# Design review: a minibinder for a Hyphomicrobiales tail terminator

The target is a tail terminator from Hyphomicrobiales.

Target sequence: MINTIVERLKAATDLPDVVMAEDLDVITKSTARPSGTTFVIPFREKAKPNTLMSGGFRQHVTEQFLVAIILRHHGDALGAMRAKEFSGFKHAIEQALAGWEPTDMSEPCELVGGEGTPVGNNATVYVQTWETTRFLTVED

Starting binder sequence: GAADRRELQRFIRLVTWLLKFIEDGPGYLPGGEAAIRESEAHEDEMSPAQRRELRMAQRIVARYKAS

Predicted complex (target, then binder):
């Protein structure tokens, strides 16, 4: 799932960089990433009970993940240029994911919500929560 | 529900700090240690994915403190 989301964002947006959460563990003291760098982070799975009354087995598994954007505000007093840049990044992510079904999932992605830190420092992190569904089945 | 929102907000704080620490280094260490302590207090409620992020945050902090 996470790799599929990352590849979709890379293919469908002009985001400066898109990083899987698993790659964070290998980050050394390299150069800072550009503003608009986006991270995809798994959050939680929620399974519902088996939906088949007789014969077979199927569960709905909701997969929740975060899409986090790092934004840099270099002394911009009102932040007008960065606010416009932020809206562009946010819009691009939403256009790429909303209603799009990952190839390894069974339902389109849906936006759950978004939260950000207040403007007032040189770096801001804005986080969106997304979800999709897979069916857990056993065939043989 | 209110419990699900609190869980989400705790995890967002942990992740937000983790990203700032990776990008800007040890200046965020006190905030990171607070976010880690908060997550540890609720570790039994965390998903496997959330626990992996907590472990990564703990490893990163330990690595910087062992310098």
């Amino acid at each position: 799932m996470i790799n599929t989301i990352v590849e979709r964002l890379k293919a469908a947006t002009d985001l400066p960089d898109v990083v899987m959460a698993e790659d964070l563990d290998v980050i050394t003291k390299s150069t800072a990433r550009p503003s608009g760098t986006t991270f995809v982070i798994p959050f939680r799975e929620k399974a519902k009970p088996n939906t088949l009354m007789s014969g077979g087995f199927r569960q709905h598994v909701t997969e929740q993940f975060l899409v986090a954007i790092i934004l840099r505000h270099h002394g911009d007093a009102l932040g007008a240029m960065r606010a416009k840049e932020f809206s562009g990044f946010k819009h691009a992510i939403e256009q790429a994911l909303a209603g799009w079904e990952p190839t390894d999932m069974s339902e389109p992605c849906e936006l759950v919500g978004g939260e950000g830190t207040p403007v007032g420092n040189n770096a801001t992190v804005y986080v969106q929560t997304w979800e999709t569904t897979r069916f857990l089945t056993v065939e043989d | 529900g209110a419990a699900d929102r609190r869980e989400l907000q705790r995890f967002i704080r942990l992740v937000t700090w983790l990203l700032k620490f990776i990008e800007d280094g040890p200046g965020y260490l006190p905030g990171g240690e607070a976010a880690i302590r908060e997550s540890e207090a609720h570790e039994d409620e965390m998903s496997p994915a959330q626990r992996r992020e907590l472990r990564m945050a703990q490893r990163i902090v330990a690595r910087y403190k062992a310098s």

All structures and binding outcomes here are predicted from models of the binder with its target, not measured.

## Helix 1 and the target's strands

There is reason to expect that the binder mutations I12R and E23D together make binding much weaker. In the starting design, binder Ile12 rests on target Val127. Binder Glu23 forms salt bridges with target Arg33 and Arg72, hydrogen-bonds to the Arg33 backbone and touches Ile70. The variant has no reliable modeled placement, so its contacts are unknown. Either a charge on a hydrophobic patch or the shorter reach of aspartate could be responsible.

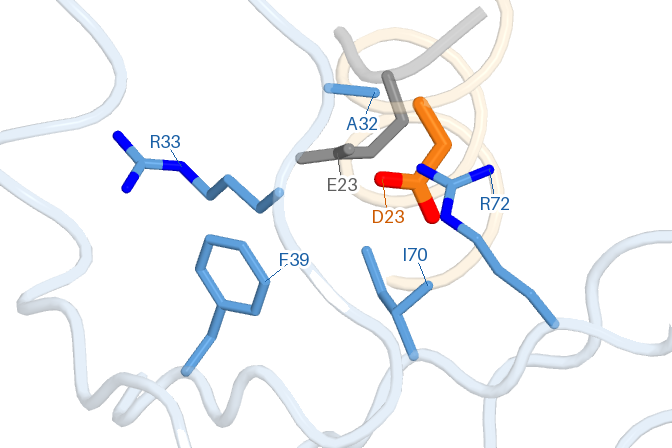
E23D is laid onto the earlier design's pose, with the old side chain gray, the new one orange and target residues, including Arg33, Ile70 and Arg72, blue. Here and below, any dashes link polar atoms that lie close in one sampled model; some don't hold up in repeat predictions, and the text doesn't count them.

For the F11S variant, the predicted strength of binding shrinks sharply. Binder Phe11 lies against target Ile41, Phe43 and Leu66, a hydrophobic patch on the strands. With serine, the model finds no convincing way to dock the binder. A small polar side chain probably leaves bare the surface that the ring covers.

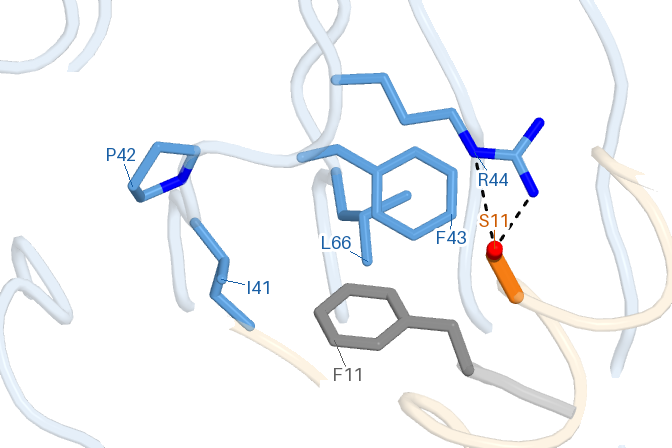
F11S is shown with target Ile41, Phe43 and Leu66.

Looking at I12K, the computed verdict is strongly unfavorable. Lysine replaces the binder isoleucine that meets target Val127, and the binder's position becomes uncertain. A long, charged side chain seems a poor partner for valine, which may also apply to the earlier arginine here.

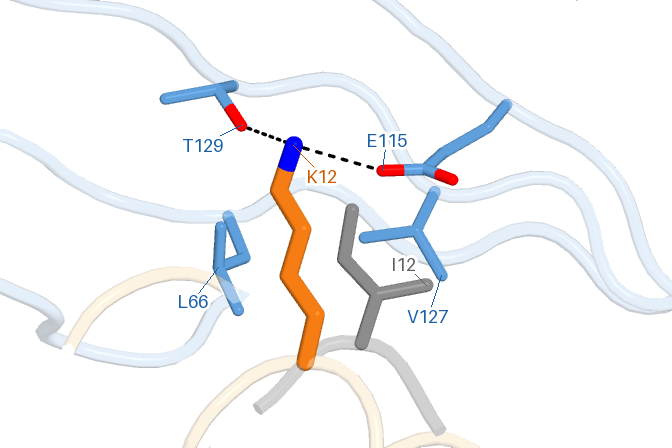
I12K appears beside target Leu66, Glu115 and Val127.

When it comes to F11Y, modeled binding gets much worse. Tyrosine adds only a hydroxyl to the ring facing target Ile41, Phe43 and Leu66, yet no dependable complex emerges. Burying a hydroxyl without a hydrogen-bond partner is costly. Together with F11S, this suggests that the site needs both bulk and a nonpolar surface.

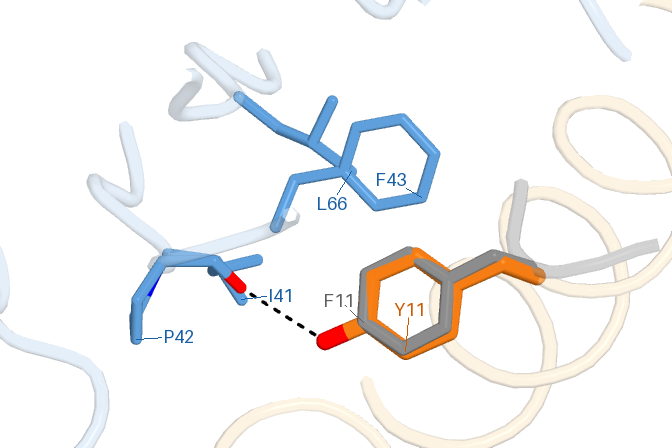
F11Y is drawn among target Ile41, Pro42, Phe43 and Leu66.

## Helix 1, helix 3 and the loop before helix 3

Combining L19M and S47I greatly weakens predicted binding. Binder Leu19 contacts target Leu24 and Phe39, while binder Ser47, in a loop, hydrogen-bonds to the backbone of target Phe43 and leans on Arg44. The variant cannot be placed with confidence. Methionine is more flexible than leucine, and isoleucine lacks serine's hydroxyl, so either mutation could be costly.

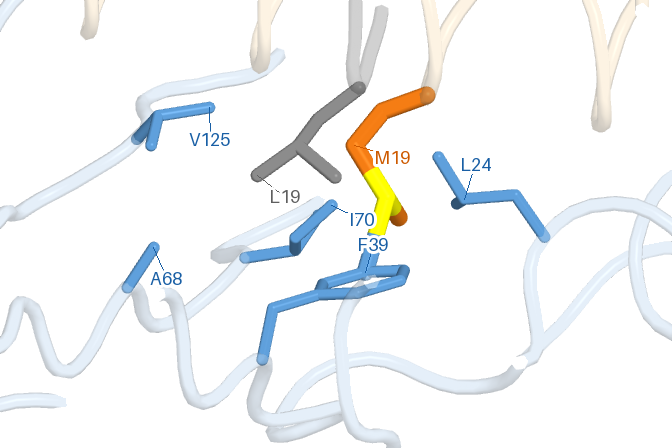
L19M is shown with target Leu24, Phe39 and Ile70.

The variant with E23G and E53R may well bind far less tightly than the running best, according to the prediction. Glycine removes the binder side chain that pairs with target Arg33 and Arg72, and it tends to destabilize helices. E53R reverses the charge where binder helix 3 meets target Ile41. No trustworthy arrangement results, and the two effects cannot be separated.

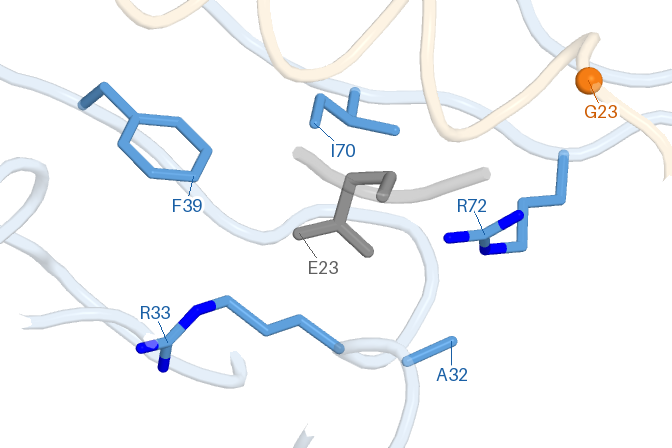
E23G is overlaid on the earlier design's pose, near target Arg33, Ile70 and Arg72.

There is reason to expect that V15L with R63Y makes binding much weaker. Binder Val15 sits against target Ile41, whereas binder Arg63 only grazes target Asp25. The model leaves the new contacts unresolved. Leucine might crowd the middle of the interface, although the tyrosine may share the blame.

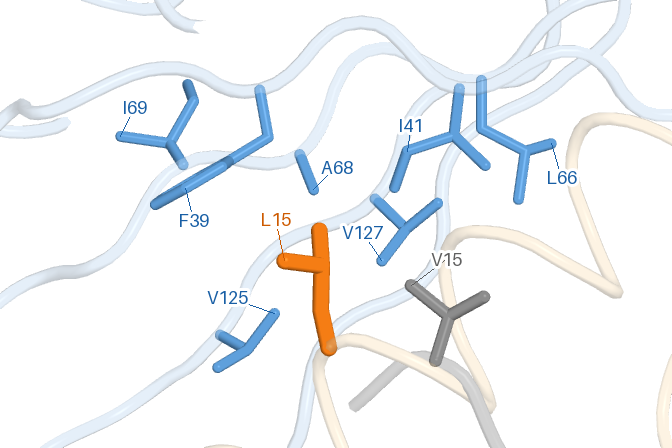
V15L is laid onto the earlier design's pose, among target Phe39, Ile41, Leu66 and Val127.

For the T16Y variant, the computed strength of binding falls steeply. Binder Thr16 fits against target Val125, and with tyrosine the binder has no well-defined position. The large ring plausibly needs more room than exists between the helix and the strand.

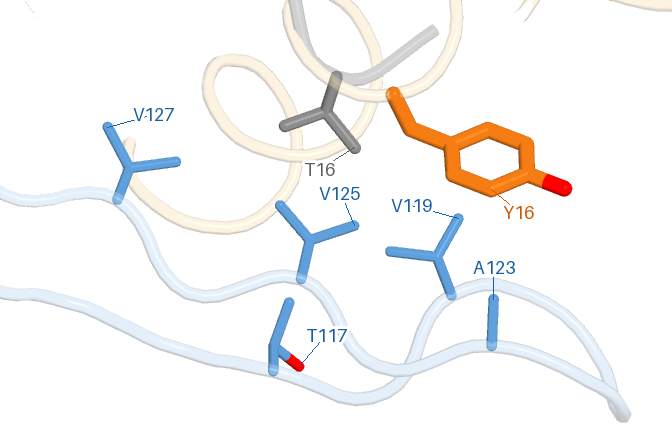
T16Y appears with target Thr117, Val119 and Val125.

Looking at D4E with E23S, the predicted verdict is unfavorable. Binder Asp4 forms salt bridges with target Arg44 and Lys46, and glutamate keeps that charge but extends it farther. Serine puts a small polar group, with a modest preference for helices, beside target Ile70. The modeled complex is too uncertain to show which change matters.

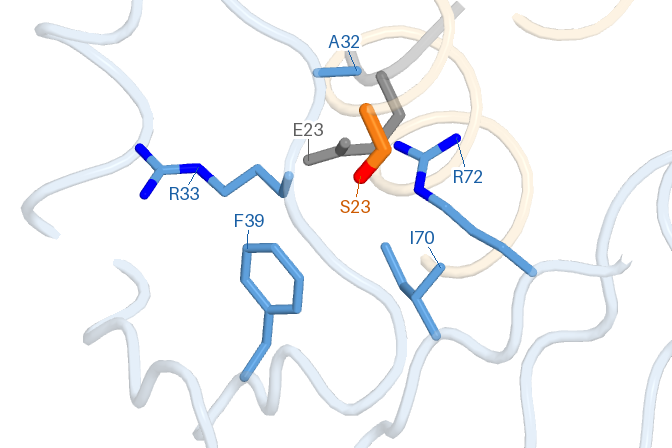
E23S is drawn beside target Arg33, Ile70 and Arg72.

When it comes to S47I with M56I, predicted binding gets worse. The binder again gives up the serine that bonds to the backbone of target Phe43. Binder Met56, which lies along target Leu24 and Asp25, becomes shorter and branched. No reliable placement is found. Both variants containing S47I fare poorly, but neither isolates it. The starting design is still the running best.

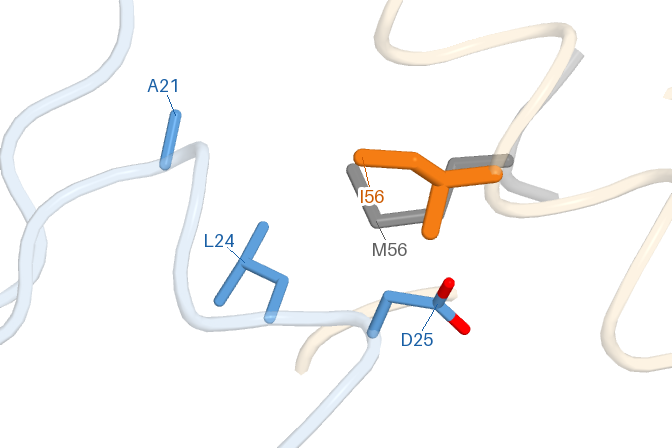
M56I is shown with target Ala21, Leu24 and Asp25.

## The end of helix 1 and the face of helix 3

E23A improves predicted binding and is carried forward. The salt bridges from binder Glu23 to target Arg33 and Arg72 disappear, but alanine keeps contact with target Ile70, and its backbone hydrogen-bonds to Arg72. Elsewhere, binder Glu7 gains contact with target Phe43, and binder Leu19 with target Ile70.

The salt bridges are evidently dispensable in the model. A small, nonpolar residue that favors a helix may seat this end better. Aspartate, glycine and serine lack that combination, though each was tested alongside another mutation.

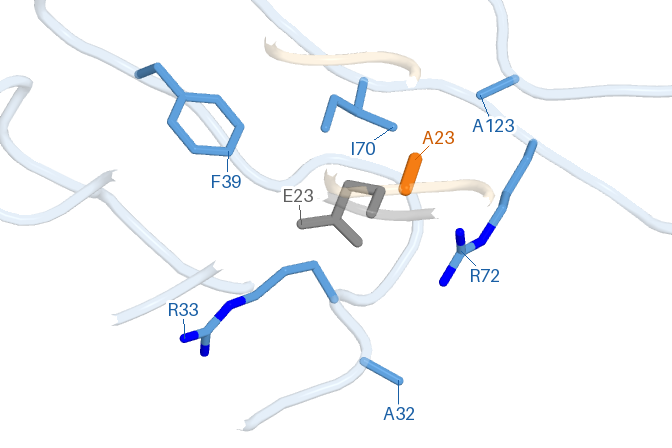
E23A appears among target Arg33, Phe39, Ile70 and Arg72.

Taken alone, R63Y may well give looser binding than the running best, the model suggests. In the E23A design, binder Arg63 forms a salt bridge with target Asp25. Tyrosine finds no lasting contact, and binder Ile22 also parts from target Leu24. A positive charge seems useful at this edge, so Arg63 stays. This does not settle how much V15L contributes to the earlier paired result.

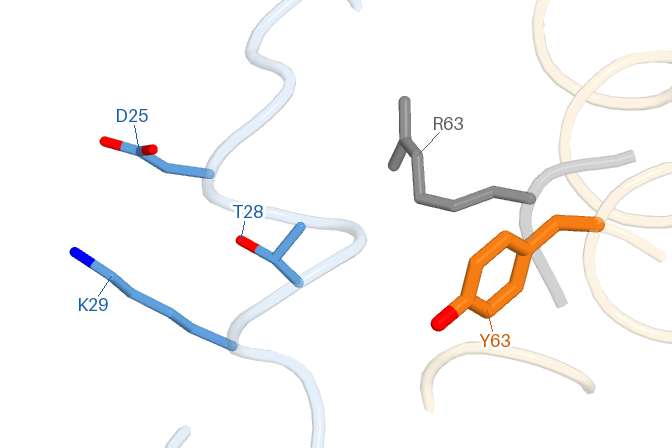
R63Y is drawn with target Asp25, Thr28 and Lys29.

There is reason to expect that D24F makes binding stronger. In the running best, binder Asp24 touches target Asn122 and hydrogen-bonds to the backbone of target Ala123. Phenylalanine instead settles against target Ile70, Arg72 and Ala123, while binder Leu19 loses its contact with Ile70. An aromatic ring can cover both aliphatic groups and the flat face of an arginine, which probably outweighs the lost hydrogen bond. D24F joins E23A in the running best.

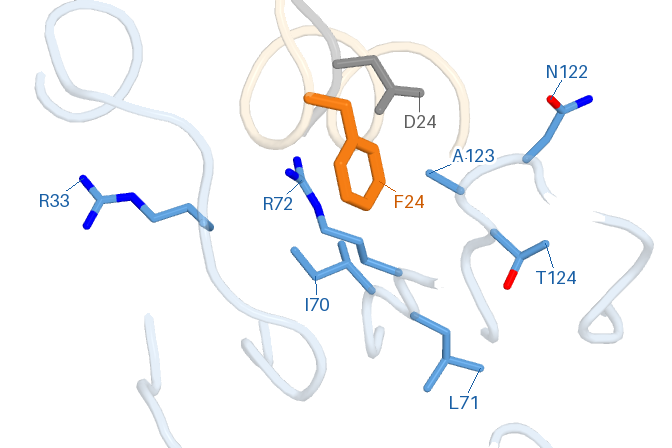
D24F is shown with target Ile70, Arg72, Asn122 and Ala123.

For the E53F variant, the predicted strength of binding grows markedly. Binder Glu53 touches only target Ile41, whereas phenylalanine spans Ile41 on a strand and Ala21 and Leu24 on a target helix. All are nonpolar, so the gain likely comes from filling that space and removing a poorly matched charge. The earlier E53R keeps a charge here, and its paired result is compatible with this reading. E53F is kept.

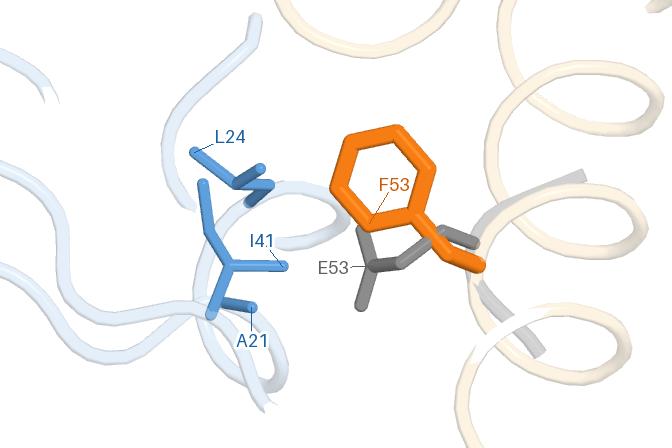
E53F appears beside target Ala21, Leu24 and Ile41.

## The start of helix 1 and the interface edges

Looking at L8P, the computed verdict is strongly unfavorable. Binder Leu8 rests on target Phe43, while proline only brushes Phe43 and Arg44. Binder Asp4 loses its salt bridges to target Arg44 and Lys46, and binder Glu7 leaves Phe43. Farther along, binder Thr16 gains contact with target Thr117, and binder Lys20 and Phe24 with target Val119, without making up the loss. Proline lacks the backbone hydrogen that a helix needs and probably distorts its first turns. Leu8 stays.

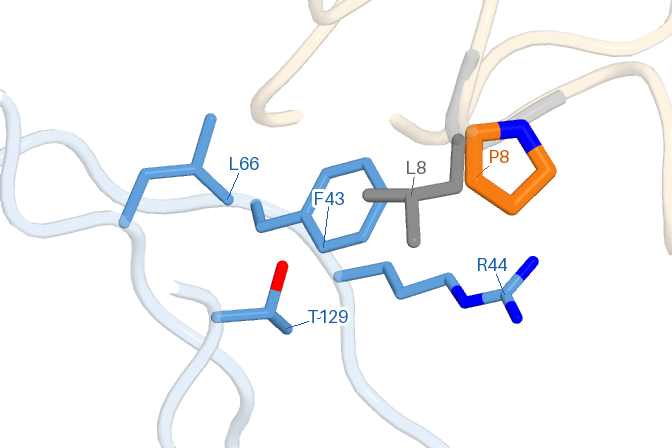
L8P is drawn with target Phe43, Arg44 and Leu66.

When it comes to Q9R with R59K, predicted binding stays about where it was. Binder Gln9 hydrogen-bonds to target Glu115, and binder Arg59 forms a salt bridge with target Asp25. Each replacement makes only glancing contact with the same partner, despite its complementary charge. These polar contacts may contribute little, or the mutations may offset each other. The running best is unchanged.

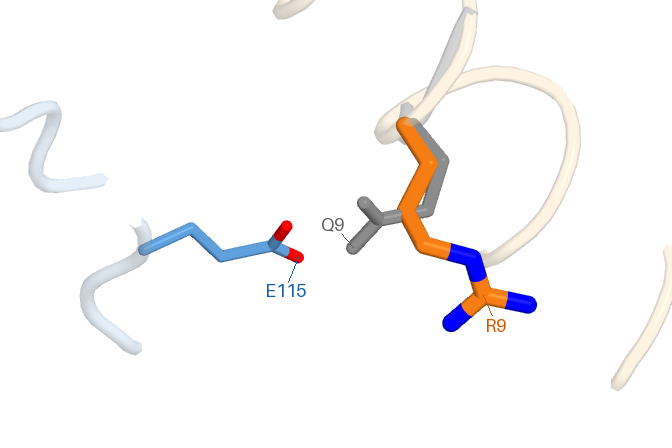
Q9R is shown next to target Glu115.

Combining Q9R and K20A improves predicted binding, and both are kept. Binder Arg9 again hardly reaches target Glu115. Binder Lys20 lies against target Val125, whereas Ala20 meets Val119. Binder Thr16 and Trp17 gain contacts with target Thr117 and Val119, respectively, and the backbone of binder Phe21 hydrogen-bonds to target Ser30. In exchange, binder Leu19 loses target Leu24 and Val125, and binder Phe53 loses Leu24. The smaller alanine may let the helix settle differently against the strands, but K20A is never tested alone, so the credit belongs to the pair.

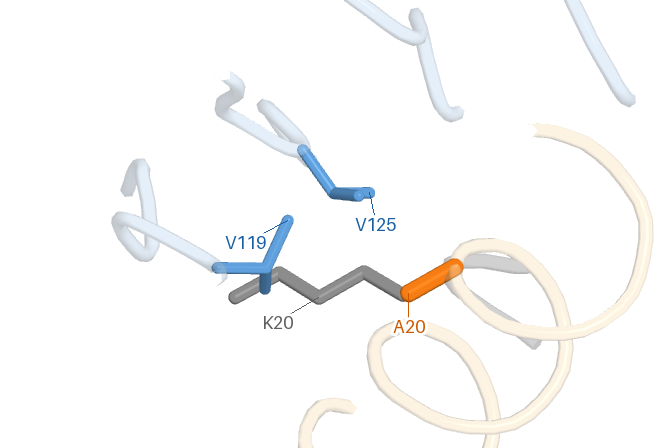
K20A appears with target Val119 and Val125.

## The whole interface

The best design overall carries Q9R, K20A, E23A, D24F and E53F. It is predicted to bind far better than the starting design, and its interface is modeled with confidence.

Final binder sequence: GAADRRELRRFIRLVTWLLAFIAFGPGYLPGGEAAIRESEAHEDEMSPAQRRFLRMAQRIVARYKAS

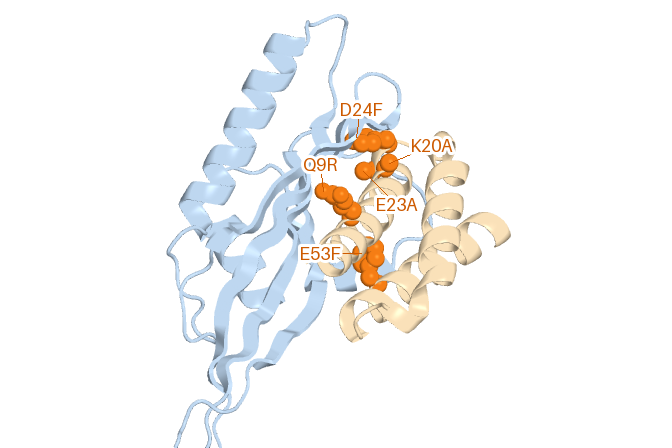
The final complex is shown with the target pale blue, the binder pale orange and the side chains that differ from the start as orange spheres.

The predictions favor a binder that covers the target's hydrophobic strands with closely fitting, mostly nonpolar side chains. The clearest evidence supports phenylalanine at binder position 11, over target Ile41, Phe43 and Leu66; at position 24, against target Ile70, Arg72 and Ala123; and at position 53, between target Ala21 and Ile41. Binder Leu8, Ile12, Val15, Thr16 and Leu19 complete this face. Alanine is preferred to glutamate at position 23 and, in company with Arg9, to lysine at position 20.

Around that core, the favored design keeps polar partners. Binder Asp4 pairs with target Arg44 and Lys46, binder Glu7 with Arg44, and binder Arg59 and Arg63 with target Asp25. Binder Ser47 and Gln50 hydrogen-bond to the backbone of target Phe43. Among these binder residues, only Arg63 is tested on its own.

The predictions argue against proline at binder position 8, serine or tyrosine at 11, a positive charge at 12, and a bulky tyrosine at 16 or 63. Where an acidic binder side chain lies beside nonpolar target surface, as at 23, 24 and 53, they favor a nonpolar replacement of suitable size, even at the cost of a salt bridge or hydrogen bond.